The target is the Cro/Cl protein.

Target sequence: MAETLRTHRERAKLTQKEVAEMIGVTPNTINNWEKDSSNLKDFYTKKFMEIYKVTYDDIFLGKEHRISVPLLNKHAS

Starting antibody Fv, numbered sequentially along each chain: VH: QVQLVQSGAEVKKPGASVKVSCKAFGYTSTRYFMHWVRQAPGQGLEWVGWIFDDIGLPNYAQKFQGRVTMTRDTSISTAYMELSRLRSDDTAVYYCARADSDHPVIDIWGQGTMVTVSS VL: DIQMTQSPSSVSASVGDRVTIACRASESIENYLNWYQQRPGKAPQLLIYAASSLQSGVPSRFSGSGSGTDFTLTINSLQPEDFATYYCQQGLFRPKTFGGGTKLEIK

Structure prediction before any mutation:
Amino acid sequence: MAETLRTHRERAKLTQKEVAEMIGVTPNTINNWEKDSSNLKDFYTKKFMEIYKVTYDDIFLGKEHRISVPLLNKHAS
Amino acid sequence: QVQLVQSGAEVKKPGASVKVSCKAFGYTSTRYFMHWVRQAPGQGLEWVGWIFDDIGLPNYAQKFQGRVTMTRDTSISTAYMELSRLRSDDTAVYYCARADSDHPVIDIWGQGTMVTVSS
Amino acid sequence: DIQMTQSPSSVSASVGDRVTIACRASESIENYLNWYQQRPGKAPQLLIYAASSLQSGVPSRFSGSGSGTDFTLTINSLQPEDFATYYCQQGLFRPKTFGGGTKLEIK
């Protein structure tokens, strides 16, 4: 069951700023990758696997369509 | 105010290990990156790595990978850096330094711990 | 690894002088550039973060500017307590890297 980068981050109880610091990118880069991970390089995918303690197959790589649909969003404010 | 107090100076022989402690005092969140930075005598600052929490997501500079272990015990507000298989070019002052997770800029430094490696 | 190049490596100046220290990054680090002061025998202290933001408690005679790859630290009216070594540090990429330092000597 692949889940989005945002879902994995929220489950780990980490902020975008914290993950950005762990990886060495900007918080805006994390936000952009959470909205669309289609072109995420393998180097960074492996860092997410390490941080979130998940396998490659656990990560959904693609556009986060749920932002455009009015669903219950626990992270959005 | 927040203060970082490190363990005392160490003299070690080549091949030994050293474990430096860094205790945080004052009002502080447990959500911060504890960095370790070293400075050889007369030299500049060299980043060793950081650790975020007790269960660890440490990040080490490649130069130290395999020889350094960073841990934290948040129940006693203490971070540790252990460096193994010491050699003479590990002689340096080792600093712990804090970066808050919401503003991850190193802003508070410990007083430093001199580690001398000599036969 | 991001190389941080400081110049000059040392400078000698008088009280009241204006001193400028340069720092160049090998790749763009946007505004993720910090400046530290280290007095002899002491730990470094944060002066400037985000290229130009003054840390709380730092005198206003210190200022920082730049973005991308080229940055400067300026001390507008040098005081005796400013005798120290100054380091720039990039805070974006891994590993964190420091410049080689600039030693400021007061005549």

All structures and binding outcomes here are computed predictions, not measurements.

## Round 1: Heavy Trp50

Will valine in place of heavy Trp50 let the antibody engage the target more strongly? No, it is predicted to engage far less strongly, and the starting design remains the current lead.

The tryptophan rests against target Met22, whereas the valine variant cannot be placed reliably on the target. A small branched side chain probably cannot cover the methionine as the broad ring does.

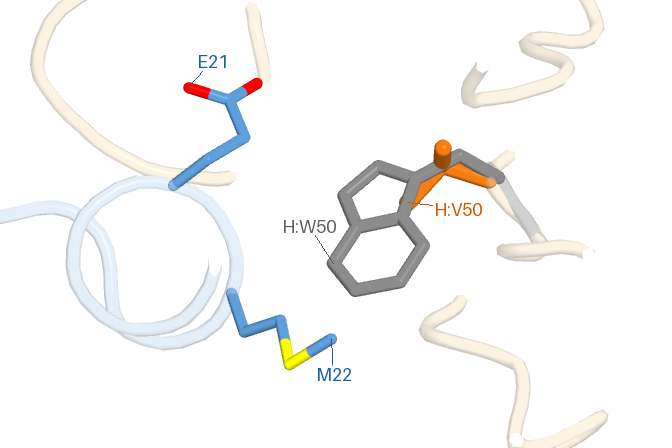
Valine (orange) in place of heavy Trp50 (gray), overlaid on the earlier design's pose, with target Glu21 and Met22 in blue. These views use one predicted model apiece and draw its polar contacts as dashes; a bond that most other predictions lack is treated as absent in the text.

## Round 2: Heavy His35

How does glutamine in place of heavy His35 affect binding strength? Predicted strength falls sharply, so histidine stays.

The histidine only grazes target Glu21, yet the variant has no dependable bound structure. So slight a contact does not explain the loss, though the ring may support neighbouring antibody side chains.

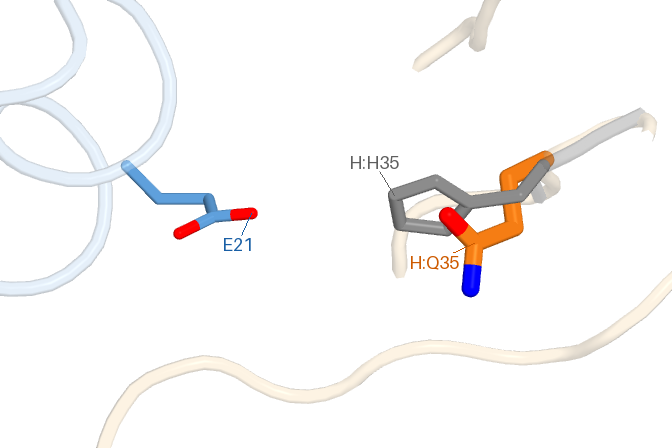
Glutamine in place of heavy His35, overlaid on the earlier pose, with target Glu21.

## Round 3: Light Lys96

Does tyrosine in place of light Lys96 make the association less stable? Yes, the modelled association is far less stable, and lysine is kept.

The lysine forms a salt bridge with target Glu21. With tyrosine, the binding arrangement becomes uncertain, plausibly because a bulky neutral ring cannot balance the glutamate's negative charge.

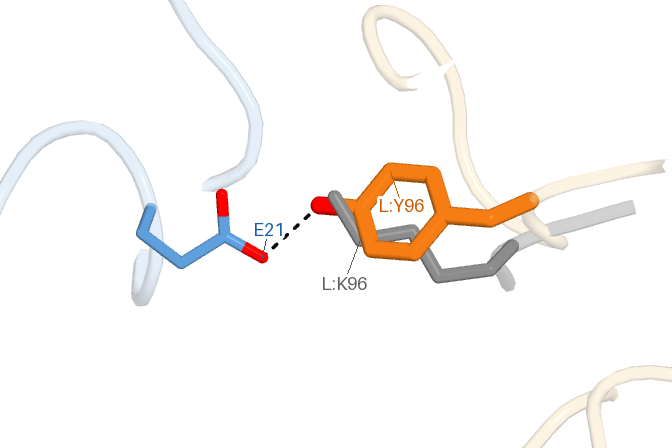
Tyrosine in place of light Lys96, with target Glu21.

## Round 4: Heavy Leu57

With glutamate in place of heavy Leu57, is binding stronger or weaker? Much weaker, by prediction, so the current lead stands.

The leucine lies against target Met22 and Ile51, and no convincing complex emerges for the variant. A negative charge likely suits this nonpolar patch poorly, especially with target Glu50 nearby.

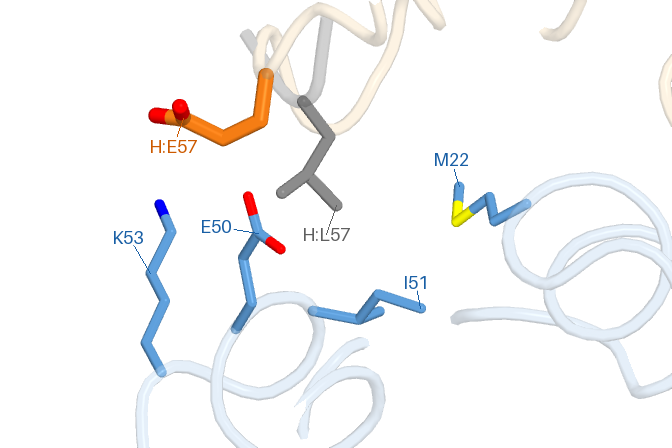
Glutamate in place of heavy Leu57, overlaid on the earlier pose, with target Met22, Glu50, Ile51 and Lys53.

## Round 5: Heavy Asp102

What affinity change is expected from phenylalanine in place of heavy Asp102? An increase is predicted, and this variant becomes the current lead.

The aspartate only brushes target Lys17, while the phenylalanine hydrogen-bonds to that residue through its own backbone. The ring itself has no clear partner. The gain may come from a better-seated loop, or from removing a negative charge near target Glu18 and Glu21.

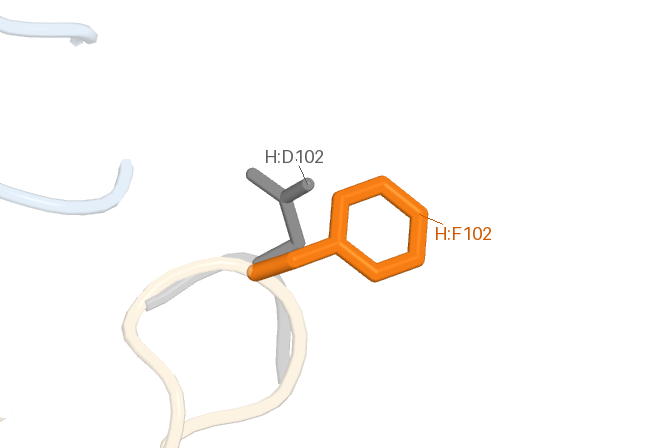
Phenylalanine in place of heavy Asp102, with no target residue near enough to draw.

## Round 6: Heavy Pro104

Will glycine in place of heavy Pro104 give a stronger hold on the target? No, the computed hold is far weaker, and proline stays.

The proline nestles against target Lys17 and Glu21, but the glycine variant finds no well-defined fit. Glycine removes the ring's contact surface and frees the backbone, and either change could unsettle this loop.

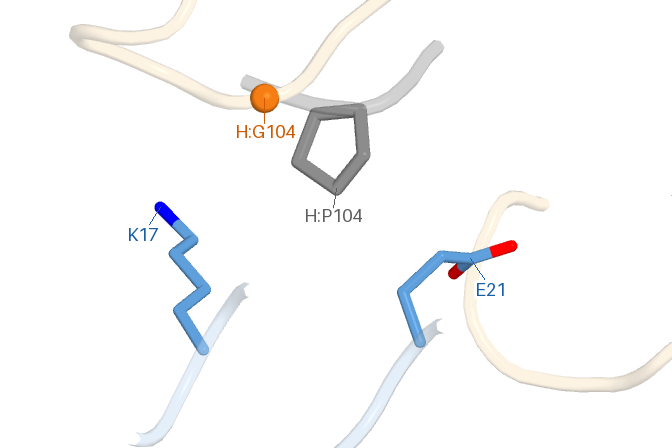
Glycine in place of heavy Pro104, with target Lys17 and Glu21.

## Round 7: Light Gly91

What does glutamate in place of light Gly91 do to binding strength? Predicted strength decreases, so glycine is retained.

The glycine makes only glancing contact with target Glu21. Glutamate reaches target Lys17 and forms a salt bridge, but the antibody shifts on the target. Some contacts appear, including a hydrogen bond from heavy Trp50 to target Glu21. Meanwhile target Glu18 loses its salt bridge with heavy Arg31, its hydrogen bond with heavy Ser101 and its contact with heavy Phe52. These losses seem to outweigh the new charge pair.

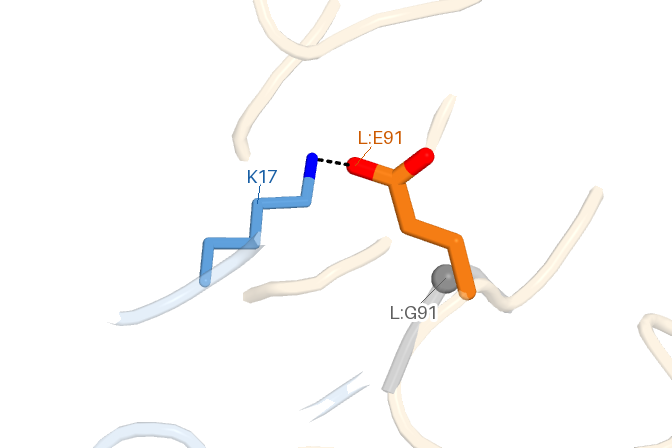
Glutamate in place of light Gly91, with the earlier antibody overlaid on the new pose and target Lys17 drawn.

## Round 8: Heavy Ser101

Does leucine in place of heavy Ser101 destabilize the complex? Yes, predicted stability drops steeply, and the current lead is unchanged.

The serine sits against target Glu18 and hydrogen-bonds to it. With leucine, the antibody's position on the target is unresolved. Leucine has no hydroxyl to offer the glutamate and may also be too large for the space.

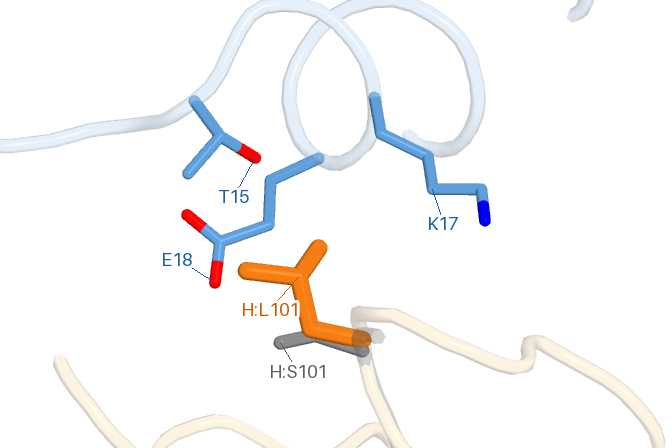
Leucine in place of heavy Ser101, overlaid on the earlier pose, with target Thr15, Lys17 and Glu18.

## Round 9: Heavy Pro104

Which word fits binding with leucine in place of heavy Pro104, stronger or weaker? Weaker is the prediction, so proline stays again.

Leucine keeps the contact with target Lys17 but trades target Glu21 for Glu18. Heavy Phe33 and Trp50 gain contacts, while heavy Ser101 and Phe52 lose theirs with target Glu18. Since both glycine and leucine fall short, proline's compact shape and constrained backbone probably matter more than nonpolar bulk alone.

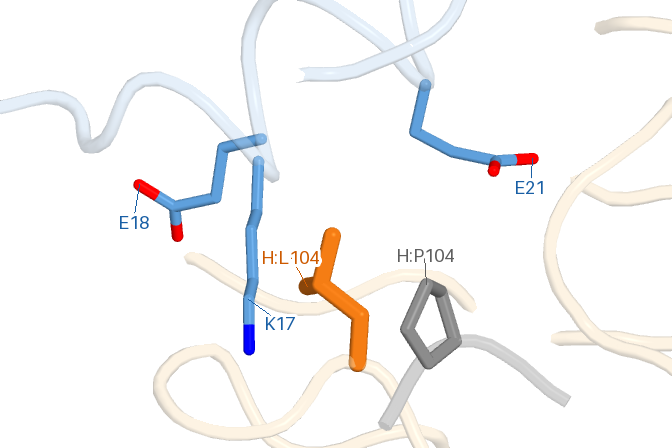
Leucine in place of heavy Pro104, with target Lys17, Glu18 and Glu21.

## Round 10: Light Phe93

How is affinity expected to change with threonine in place of light Phe93? A large decrease is computed, and phenylalanine is kept.

The phenylalanine only skims target Gly24, yet the variant yields no trustworthy complex. The contacts leave this unexplained, although the ring might help hold its own loop in shape.

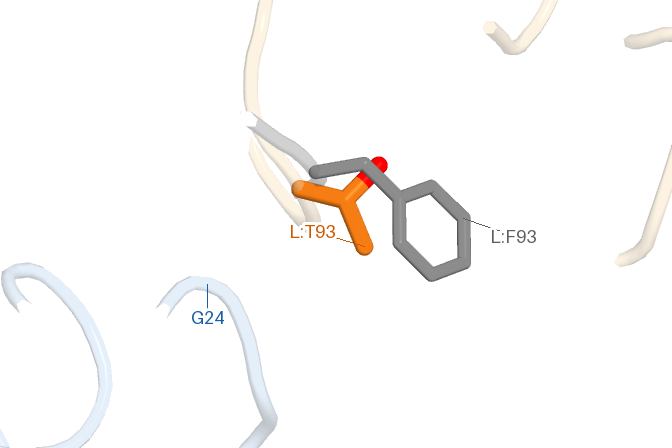
Threonine in place of light Phe93, with target Gly24.

## Round 11: Heavy Ser101

Will phenylalanine in place of heavy Ser101 let the antibody bind more strongly? No, it is predicted to bind far less strongly, so serine remains.

The hydroxyl available to target Glu18 is gone, and the variant has no settled placement. Aromatic and aliphatic replacements fare similarly here, suggesting a need for small size, hydrogen bonding or both.

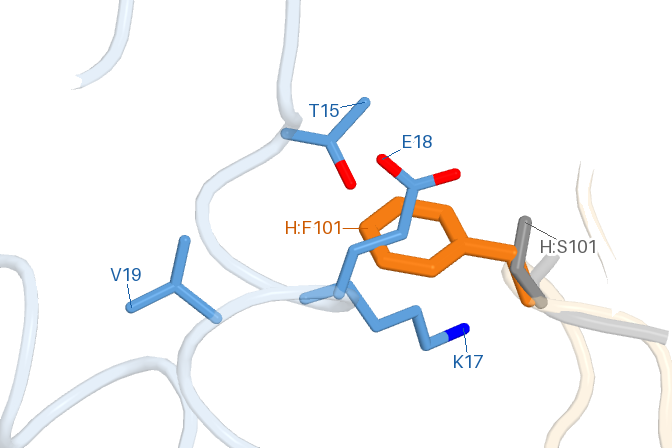
Phenylalanine in place of heavy Ser101, overlaid on the earlier pose, with target Thr15, Lys17, Glu18 and Val19.

## Round 12: Heavy Asp54

What impact does tyrosine in place of heavy Asp54 have on binding strength? Predicted strength rises greatly, and the tyrosine joins heavy Phe102 in the current lead.

The aspartate has no consistent contact with the target. Tyrosine lies against target Leu14 and hydrogen-bonds to the backbone of target Ala12. Nearby, heavy Ile55 takes over from heavy Leu57 in touching target Met22. The benefit probably comes from extending the interface with a side chain that offers both a nonpolar face and a polar tip.

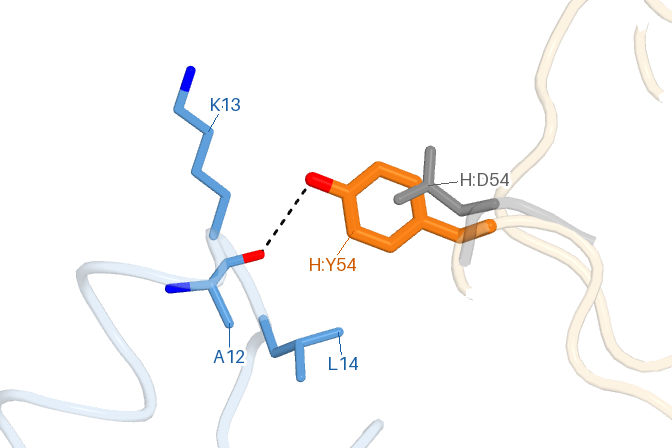
Tyrosine in place of heavy Asp54, with target Ala12, Lys13 and Leu14.

## Round 13: Light Arg94

Does leucine in place of light Arg94 make the association less stable? No, the modelled association becomes more stable, and leucine is carried into the current lead.

Before this replacement, the arginine touches target Ile23 and hydrogen-bonds to the backbone of target Met22 and Ile23, but its positive charge lies close to target Lys47. Leucine gives up those bonds and fits against target Ile23 and Gly24. Relief from charge repulsion, together with the nonpolar fit, likely more than repays the loss.

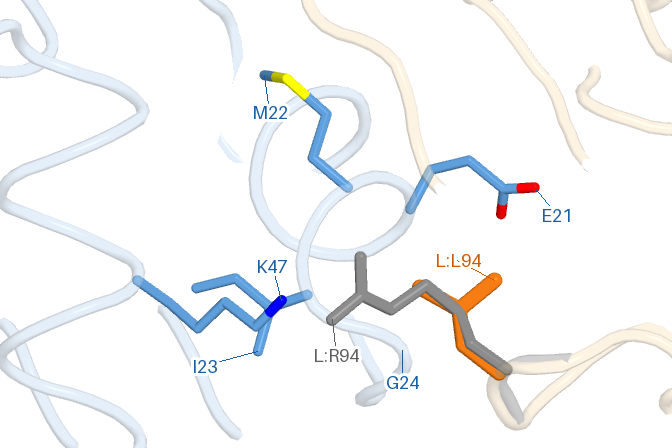
Leucine in place of light Arg94, with target Glu21, Met22, Ile23, Gly24 and Lys47.

## Round 14: Heavy Phe52

Is binding stronger or weaker with leucine in place of heavy Phe52? It is predicted to be weaker, so phenylalanine stays.

The ring spans target Leu14, Glu18 and Met22, whereas leucine reaches only the methionine. Heavy Phe102 picks up contacts with target Thr15 and Glu18, apparently without making up the difference. The breadth of the ring seems to matter here.

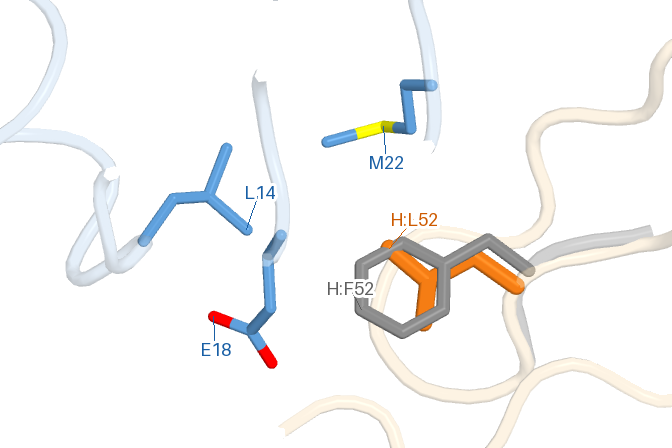
Leucine in place of heavy Phe52, with target Leu14, Glu18 and Met22.

## Round 15: Heavy Phe102

What affinity change is expected from methionine in place of heavy Phe102? None to speak of is predicted, and the current lead keeps phenylalanine.

Methionine preserves the backbone hydrogen bond to target Lys17 and adds a contact with target Thr15, to no evident benefit. This suggests that the earlier gain over aspartate does not require an aromatic ring.

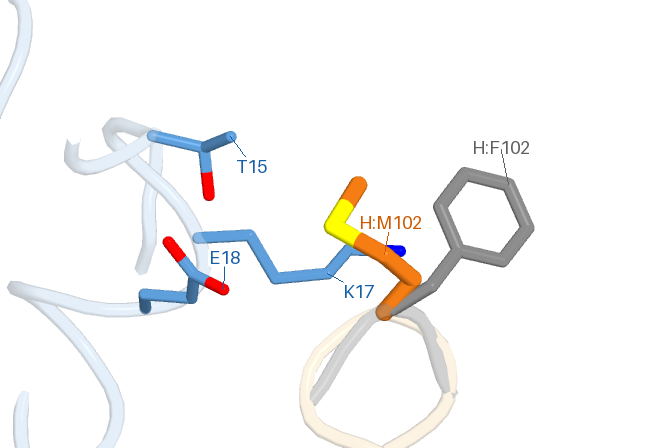
Methionine in place of heavy Phe102, with target Thr15, Lys17 and Glu18.

## What the predictions favor

The best design overall carries tyrosine in place of heavy Asp54, phenylalanine in place of heavy Asp102 and leucine in place of light Arg94. Its predicted binding is far stronger than the starting design's, and its interface is modelled with confidence.

Final sequence: VH: QVQLVQSGAEVKKPGASVKVSCKAFGYTSTRYFMHWVRQAPGQGLEWVGWIFDYIGLPNYAQKFQGRVTMTRDTSISTAYMELSRLRSDDTAVYYCARADSFHPVIDIWGQGTMVTVSS VL: DIQMTQSPSSVSASVGDRVTIACRASESIENYLNWYQQRPGKAPQLLIYAASSLQSGVPSRFSGSGSGTDFTLTINSLQPEDFATYYCQQGLFLPKTFGGGTKLEIK

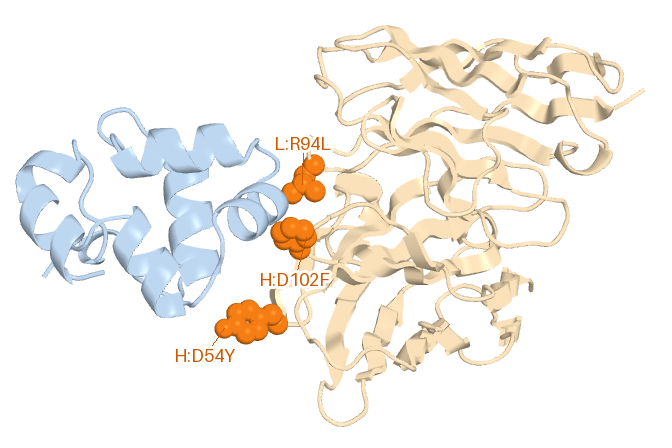
The final complex, with the target pale blue, the antibody pale orange and the side chains that differ from the start as orange spheres.

The predictions favor broad nonpolar cover over target Leu14 and Met22, supplied by the rings of heavy Phe33, Trp50, Phe52 and Tyr54, with help from heavy Ile55. Heavy Tyr54 adds a hydrogen bond to the target's backbone. Leucine suits both heavy position 57, beside target Ile51, and light position 94, beside target Ile23, while light Tyr32 and Leu92 meet target Thr26.

Along the target's charged helix, they favor matched partners: light Lys96 for target Glu21, and heavy Arg31 and the small, polar heavy Ser101 for target Glu18. Near target Lys17, they prefer proline at heavy position 104 and an uncharged residue such as phenylalanine or methionine at heavy position 102.

They argue against shrinking heavy Trp50 or Phe52, putting nonpolar bulk at heavy position 101, or setting a positive charge near target Lys47. Acidic side chains fare worse at heavy positions 54, 57 and 102 and at light position 91. Heavy His35 and light Phe93 appear worth keeping, even though they hardly meet the target.